# Mutational analysis of an antibody Fv against a DksA-type zinc finger protein

The target was a DksA-type zinc finger protein from Photobacterium.

Target sequence: MTTSDKLYDQLQQRLEQEHGMLSRELKHEMLLNTLVPSATAIENAELSELIVMAKSSFIPNLFDLAARMERVDAAVCSVKLGMYGLCVDCEEEIALEDLEQDPAQPRCSSCREHSRYHHDS

Starting Fv, numbered sequentially along each chain: VH: EVQLVQSGAEVKKPGASVKVSCKASGYNFKFQFMHWVRQAPGQGLEWIGYINPWSGSTTYRRKFQGRVTMTADTSTSTVYMELSSLRSEDTAVYYCAREDVKTDYPILDYWGQGTLVTVSS VL: DVQVTQSPSSLSASVGDRVTITCRSSQSALYSNGKNRLSWYLHKPGKAPQLLIYEASTRASGVPDRFSGSGSGTDFTLTISSLQPEDFATYYCQQDQLFIVTFGQGTKVEIK

Backbone model:
């Protein structure tokens, strides 16, 4: 096992841990804010549906939570597809230092600079 | 490995407050909920509540609402539980317990060694 | 409020015996993904509780295979197939509703 392989394993573990925590917190906060009627409704909903509902609310910290959840969930999906660490825009490798700062980073530095010029959210 | 180390035993008078600490190591502290559970002499386990160290959000069992405060300090990887207006029936061993991230519901996989709190006149 | 009741409250058994402990909840522990939110813990005096079983029937890491869990919905069973001297302890079941945790009252297992 190479040093790079060990670091990617650690990044994936951090991603899974954050994913679990965020999923738990999102469900809890949506119940507290009465966005869903019951624990059963939360259990029946797809995560993508919960994210959309939370982002559509007028509750700013719930929007931020859902936005982070969405980003982390996408990164977990990329791991499952064998594409983790590749920029979603250009498919070049994301710098390892960027992934160490944020394991859910979706874009290389070049494509992040393009997104800033666009001023999209 | 994962360790939860609690503060030492406390002796308090009725009407006082107690603050018990639980220092975590061996995992990413802010990504796992921390629960508090107590056992009074001759009694079973009684759940008190939990804190999300990432957000600071808390949930308490109704009987403790208004008397318990849980906080987390991510810089020291430590959670605290403060119980006020102590009564003799609050004499118990208090445990912190980590919530496992393998599922999105409370499973308490690692426990602190316990802190005896004695409330006597 | 959820009520979680264990039976029996205590029992005495010999090494090698098969021991069965039941847990009944006033509200179903079965949630929409088909999994039961029901766990079992072992607690010895002077020691921290130890997780034995989660999701009704899955053994936690390092737990001997003589421990097994079964059941669904409101009725659950912990079985110790061949009781060992180290199994003297109090056993607790645990479930949650809306992340509010409830423990059973406990079952004390005494070895003759």
């Amino acid at each position: 096992m190479t040093t790079s392989d060990k670091l990617y394993d650690q990044l994936q573990q951090r991603l899974e841990q954050e994913h679990g925590m965020l999923s738990r917190e999102l469900k809890h906060e949506m119940l507290l804010n009465t966005l869903v009627p019951s624990a059963t409704a939360i259990e029946n909903a797809e995560l993508s549906e919960l994210i959309v509902m939370a982002k559509s609310s007028f509750i700013p910290n719930l929007f931020d939570l859902a936005a982070r959840m969405e980003r982390v969930d996408a990164a977990v999906c990329s791991v499952k597809l064998g594409m983790y660490g590749l920029c979603v825009d250009c498919e070049e490798e994301i710098a390892l230092e960027d992934l160490e700062q944020d394991p859910a980073q979706p874009r290389c530095s070049s494509c992040r600079e393009h997104s800033r010029y666009h001023h999209d959210s | 490995e994962v360790q939860l180390v609690q503060s030492g035993a406390e002796v308090k008078k009725p009407g006082a407050s107690v603050k018990v600490s639980c220092k975590a190591s061996g995992y990413n502290f802010k990504f796992q909920f921390m629960h508090w559970v107590r056992q009074a002499p001759g009694q079973g386990l009684e759940w008190i509540g939990y804190i999300n160290p990432w957000s600071g959000s808390t949930t308490y069992r109704r009987k403790f609402q208004g008397r318990v405060t849980m906080t987390a300090d991510t810089s020291t990887s430590t959670v605290y539980m403060e119980l006020s207006s102590l009564r003799s029936e609050d004499t118990a061993v208090y445990y912190c317990a980590r919530e496992d991230v393998k599922t999105d519901y409370p499973i308490l996989d690692y426990w602190g060694q316990g802190t005896l709190v004695t409330v006597s006149s | 409020d959820v009520q979680v009741t264990q039976s029996p409250s205590s029992l005495s058994a010999s090494v090698g015996d098969r021991v069965t402990i039941t847990c009944r909840s006033s509200q179903s522990a079965l949630y929409s993904n088909g999994k039961n939110r029901l766990s079992w813990y072992l607690h010895k005096p002077g020691k921290a509780p130890q997780l034995l079983i989660y999701e009704a029937s899955t053994r936690a890491s390092g737990v001997p295979d003589r421990f097994s869990g079964s059941g669904s919905g409101t009725d659950f069973t912990l079985t110790i197939s061949s009781l060992q001297p180290e199994d003297f302890a109090t056993y607790y079941c645990q479930q949650d509703q809306l992340f509010i945790v409830t423990f059973g009252q406990g079952t004390k297992v005494e070895i003759k």

All structures and binding effects described here were computed rather than measured, and would require confirmation by experiment.

## Heavy-chain V101T and light-chain L98E

Together, heavy-chain V101T and light-chain L98E were expected to strengthen binding relative to the starting Fv. In CDR-H3, valine had rested against target Q17, whereas the similarly sized but more polar threonine only grazed target Q17 and G20. In CDR-L3, glutamate kept the leucine's contacts with target L31 and A39, presumably through its methylene groups. Elsewhere, heavy-chain F33 and Y50 gained packing against target E25 and H28, respectively, and heavy-chain D104 formed a hydrogen bond to target S23. Neither mutation could be credited alone, and both were carried forward as the baseline.

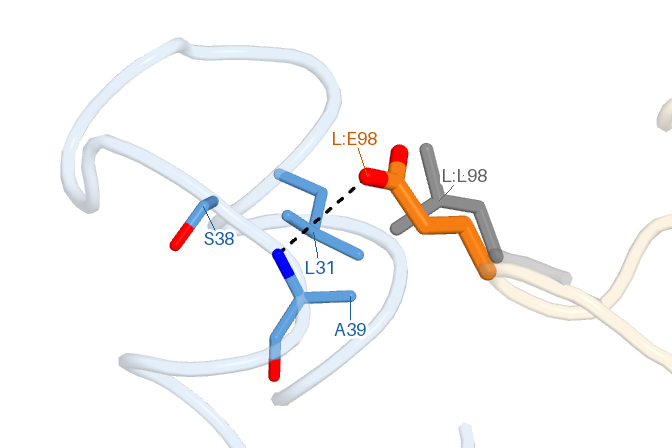
Light-chain L98E beside target L31, S38 and A39, with the old side chain in gray, the new one in orange and target residues in blue. Only one of the repeated predictions is pictured each time, with dashes for its possible hydrogen bonds; the text goes by what most predictions agree on, which may be fewer bonds.

## Light-chain Q97E

According to the prediction, light-chain Q97E likely left complex formation about the same. Neither glutamine nor glutamate at this CDR-L3 position made a lasting contact with the target, which may explain why the added charge mattered little. The mutation was not retained.

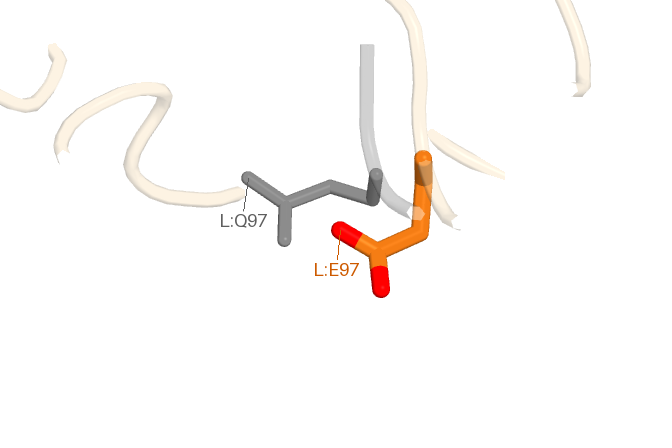
Light-chain Q97E, with no target residue near enough to be drawn.

## Heavy-chain Y50N and D104L

Compared with the baseline, heavy-chain Y50N with D104L was predicted to reduce affinity greatly. In CDR-H2, Y50 had lain against target R24 and H28 and hydrogen-bonded to the histidine. In CDR-H3, D104 had formed a salt bridge with target K27 and a hydrogen bond to target S23, while packing against target R24 and K27. The mutant could not be placed reliably on the target, so its contacts were unknown. Leucine could supply neither of the aspartate's polar interactions, a plausible cost, but the two mutations were not separated. The pair was discarded.

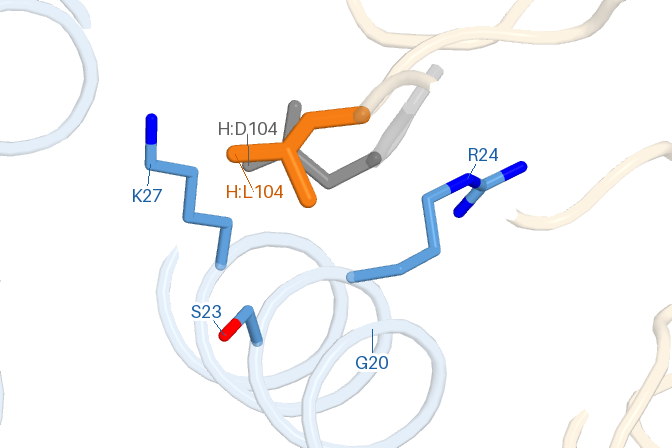
Heavy-chain D104L with target G20, S23, R24 and K27.

## Heavy-chain F31Y and W54L

In the presence of heavy-chain F31Y and W54L, modelled binding appeared greatly diminished. The CDR-H2 tryptophan had covered a hydrophobic patch of target M21, L22 and L65, of which leucine reached only M21. In CDR-H1, tyrosine kept the phenylalanine's contacts with target E18 and M21 but not Q17. Heavy-chain D104 also stopped packing against target K27. Poorer coverage of the patch was a reasonable explanation, although this mutant did not isolate it. The baseline was kept.

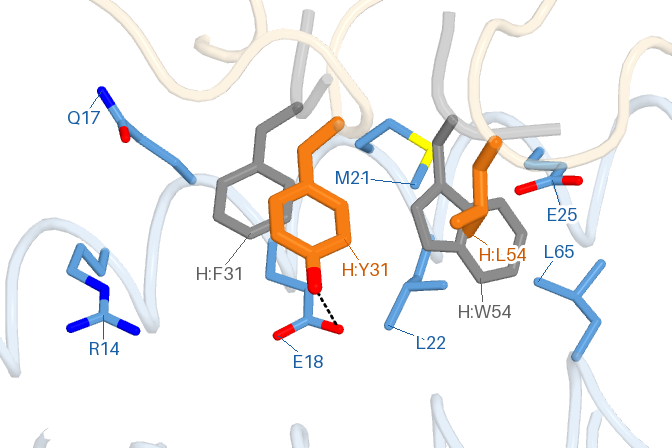
Heavy-chain F31Y and W54L with target R14, Q17, E18, M21, L22, E25 and L65.

## Heavy-chain F31T

The expectation for heavy-chain F31T was weaker binding. The phenylalanine ring had stretched along the target helix at Q17, E18 and M21, and the short threonine scarcely reached these residues. Heavy-chain S57 gained a hydrogen bond to target E29, but heavy-chain D104 lost its bond to target S23 and its packing against target R24 and K27. The result suggested that this helical surface suited a larger side chain, and phenylalanine stayed.

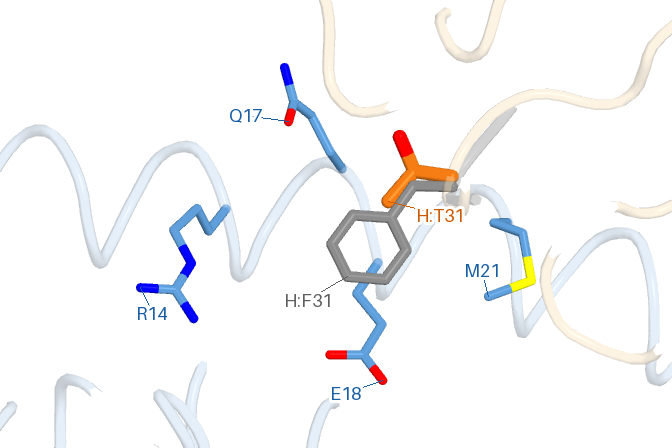
Heavy-chain F31T with target R14, Q17, E18 and M21.

## Heavy-chain Y50A

As computed, heavy-chain Y50A likely disfavored complex formation by a wide margin. Alanine made no persistent contact, giving up the tyrosine's packing against target R24 and H28 and its hydrogen bond to the latter. Heavy-chain S57 also lost its bond to target E25, and light-chain E98 its contact with target L31. In this background, leaving only a methyl group with no polar function seemed to loosen the surrounding interface. The mutation was dropped.

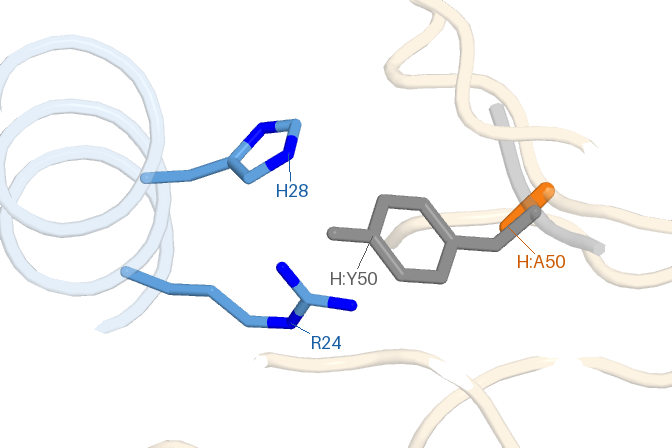
Heavy-chain Y50A with target R24 and H28.

## Heavy-chain N52R

Heavy-chain N52R was predicted to lower affinity far below that of the baseline. The CDR-H2 asparagine had sat against target E25 and hydrogen-bonded to it, whereas the mutant gave no dependable bound structure. Although arginine can pair with glutamate, it may have been too long for a site that held a compact amide. The baseline was unchanged.

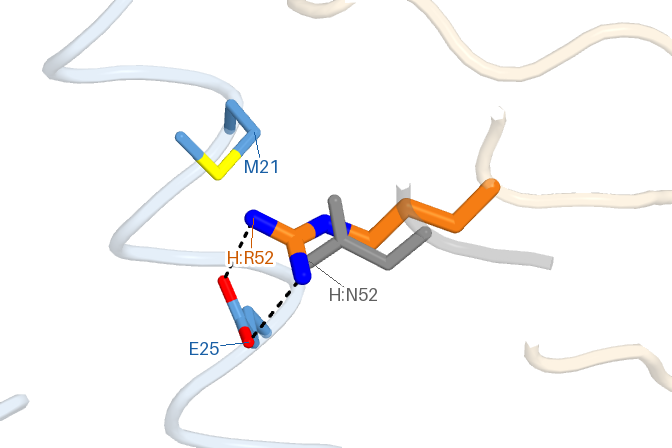
Heavy-chain N52R with target M21 and E25.

## Heavy-chain F33W and T59V

With heavy-chain F33W and T59V present, predicted binding appeared much diminished. F33 in CDR-H1 had packed against target R24 and E25, and T59 in CDR-H2 had hydrogen-bonded to target H28. The mutant's position on the target was too uncertain to assign contacts. Tryptophan may have crowded the helix, and valine lacked the threonine's hydroxyl, so either or both could have been responsible. Neither was kept.

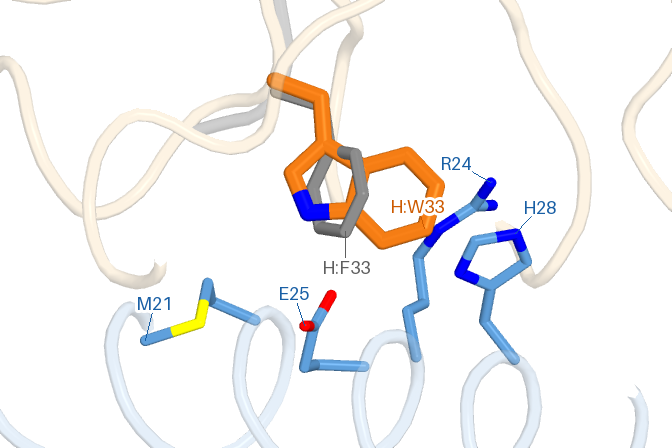
Heavy-chain F33W with target M21, R24, E25 and H28.

## Heavy-chain Q32F

Heavy-chain Q32F was expected to strengthen binding. The CDR-H1 glutamine had made no stable contact, whereas phenylalanine settled against target Q17. Heavy-chain N52 gained packing against target M21 as heavy-chain F31 lost it. Heavy-chain E99 also ceased packing against target R24, and heavy-chain D104 lost its bond to target S23. The surface buried by the new ring apparently outweighed these losses, and Q32F joined the baseline.

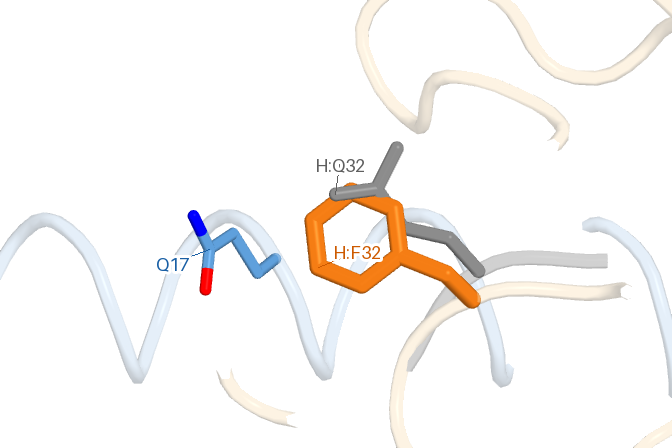
Heavy-chain Q32F with target Q17.

## Heavy-chain F32N and T101A

In the model, heavy-chain F32N with T101A likely disfavored complex formation. Both original residues had packed against target Q17 in this baseline. Asparagine held no consistent contact, and alanine merely brushed target Q17 and G20. Heavy-chain N28 also lost its hydrogen bond to target Q17. Heavy-chain E99 regained packing against target R24 and heavy-chain D104 re-engaged target S23, but these gains seemed not to offset the thinner cover around target Q17. The cost could not be divided between the mutations, and both were set aside.

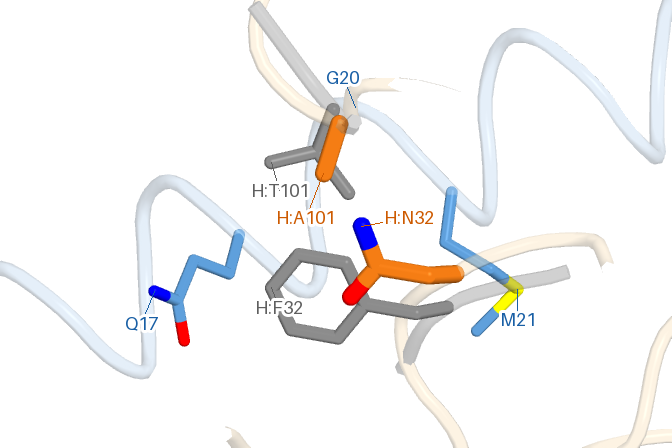
Heavy-chain T101A and F32N with target Q17, G20 and M21.

## Heavy-chain F31Y

On its own, heavy-chain F31Y was predicted to roughly preserve the baseline's affinity. Tyrosine retained the ring's contacts with target Q17 and E18, while that with target R14 was lost. This tolerance pointed to W54L as the likelier liability in the earlier F31Y and W54L mutant, although the baseline had since changed. F31Y was not carried forward.

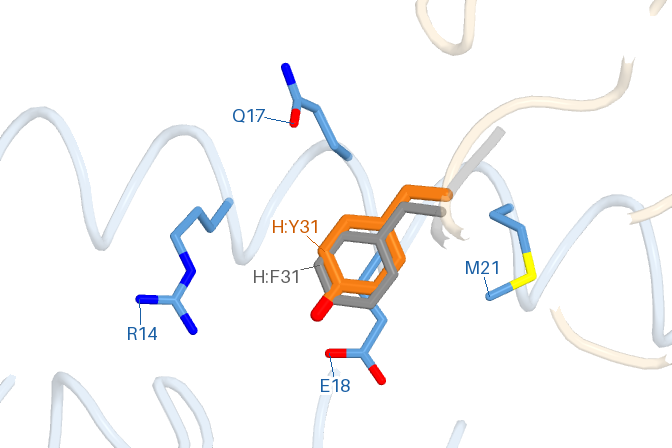
Heavy-chain F31Y with target R14, Q17, E18 and M21.

## Heavy-chain N28T

In the presence of heavy-chain N28T, computed binding appeared essentially unaffected. The CDR-H1 asparagine had hydrogen-bonded to target Q17, whereas threonine made only glancing contact with target R14 and Q17. Heavy-chain N52 also lost its packing against target M21. The hydrogen bond seemed to add little, perhaps because water could replace it. The baseline kept asparagine.

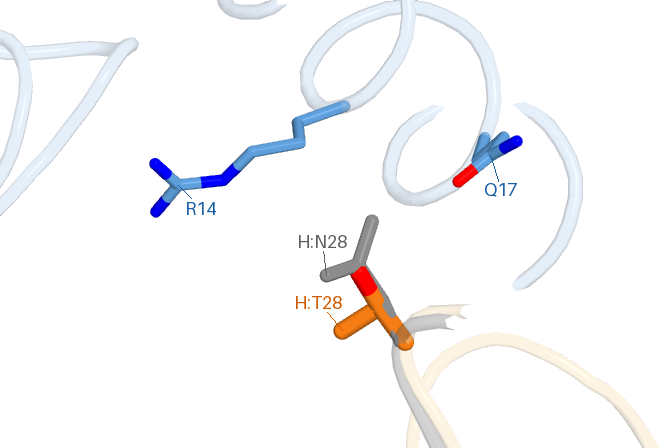
Heavy-chain N28T with target R14 and Q17.

## Heavy-chain Y50N and P106I

The combination of heavy-chain Y50N and P106I was expected to strengthen binding. Tyrosine had packed against and hydrogen-bonded to target R24 and H28, while asparagine only skimmed R24. In CDR-H3, proline and isoleucine alike hardly met target R24. Elsewhere, heavy-chain D104 recovered its bond to target S23 and no longer lay near the like charge of target E43. Light-chain S32 and F99 gained packing against target E43 and L31, respectively.

The contacts at the mutated positions did not explain the improvement. Replacing proline may have let CDR-H3 settle differently, but neither mutation was tested alone. Tyrosine 50 was evidently dispensable in this combination despite the cost of Y50A, which cast more suspicion on D104L in its earlier pairing with Y50N. Y50N and P106I both entered the baseline.

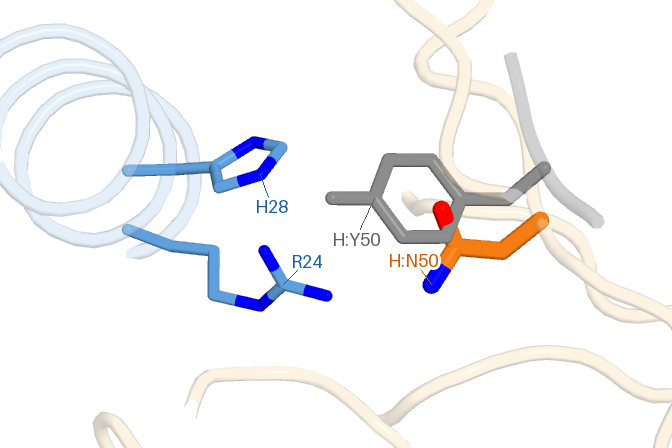
Heavy-chain Y50N with target R24 and H28.

## Heavy-chain N52F

By prediction, heavy-chain N52F likely disfavored complex formation strongly. Asparagine had fitted against target M21 and E25 and hydrogen-bonded to the glutamate, and no trustworthy arrangement emerged for the mutant. Phenylalanine could not make that bond and, like arginine, was much larger, suggesting limited room at this position. The mutation was not retained.

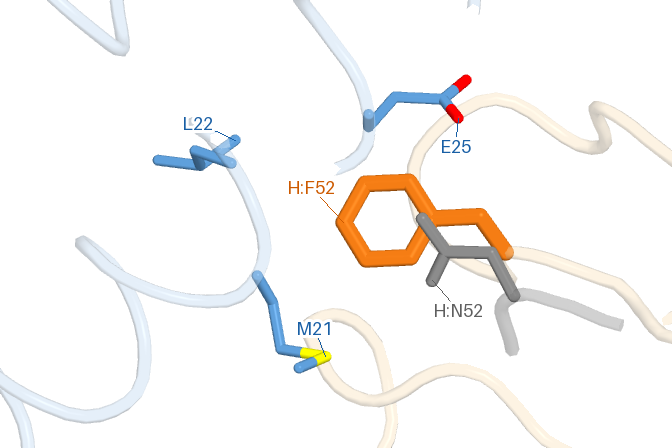
Heavy-chain N52F with target M21, L22 and E25.

## The resulting design and the target's preferences

The best design combined heavy-chain Q32F, Y50N, V101T and P106I with light-chain L98E. It was predicted to bind far better than the starting Fv, and its interface was modelled with confidence.

Final sequence: VH: EVQLVQSGAEVKKPGASVKVSCKASGYNFKFFFMHWVRQAPGQGLEWIGNINPWSGSTTYRRKFQGRVTMTADTSTSTVYMELSSLRSEDTAVYYCAREDTKTDYIILDYWGQGTLVTVSS VL: DVQVTQSPSSLSASVGDRVTITCRSSQSALYSNGKNRLSWYLHKPGKAPQLLIYEASTRASGVPDRFSGSGSGTDFTLTISSLQPEDFATYYCQQDQEFIVTFGQGTKVEIK

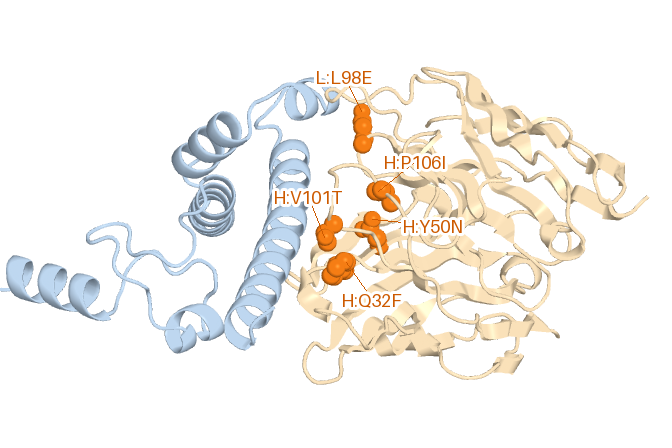
The whole final complex, with the target in pale blue, the binder in pale orange and side chains that differ from the start as orange spheres.

The predictions favored aromatic side chains along the target's helical surface. These included phenylalanine or tyrosine at heavy-chain 31 against target Q17 and E18, phenylalanine at heavy-chain 32 against target Q17, and probably tryptophan at heavy-chain 54 over target M21, L22 and L65. Heavy-chain F33 and light-chain F99 extended this cover from target R24 to L31, although neither was varied alone.

Among polar contacts, the predictions favored a compact asparagine at heavy-chain 52 facing target E25, and probably aspartate at heavy-chain 104 facing target S23 and K27. The final model also held a hydrogen bond from heavy-chain T59 to target H28, and untested salt bridges from heavy-chain E99 to target R24 and from light-chain R37 to target E43. Heavy-chain Y50N with P106I, and heavy-chain V101T with light-chain L98E, were supported only as pairs.

In the heavy chain, the predictions argued against bulky residues at 52, threonine at 31 and alanine at 50. Less certainly, because these came with other mutations, they also argued against shrinking W54, enlarging F33, or removing the hydroxyl of T59 or the charge of D104.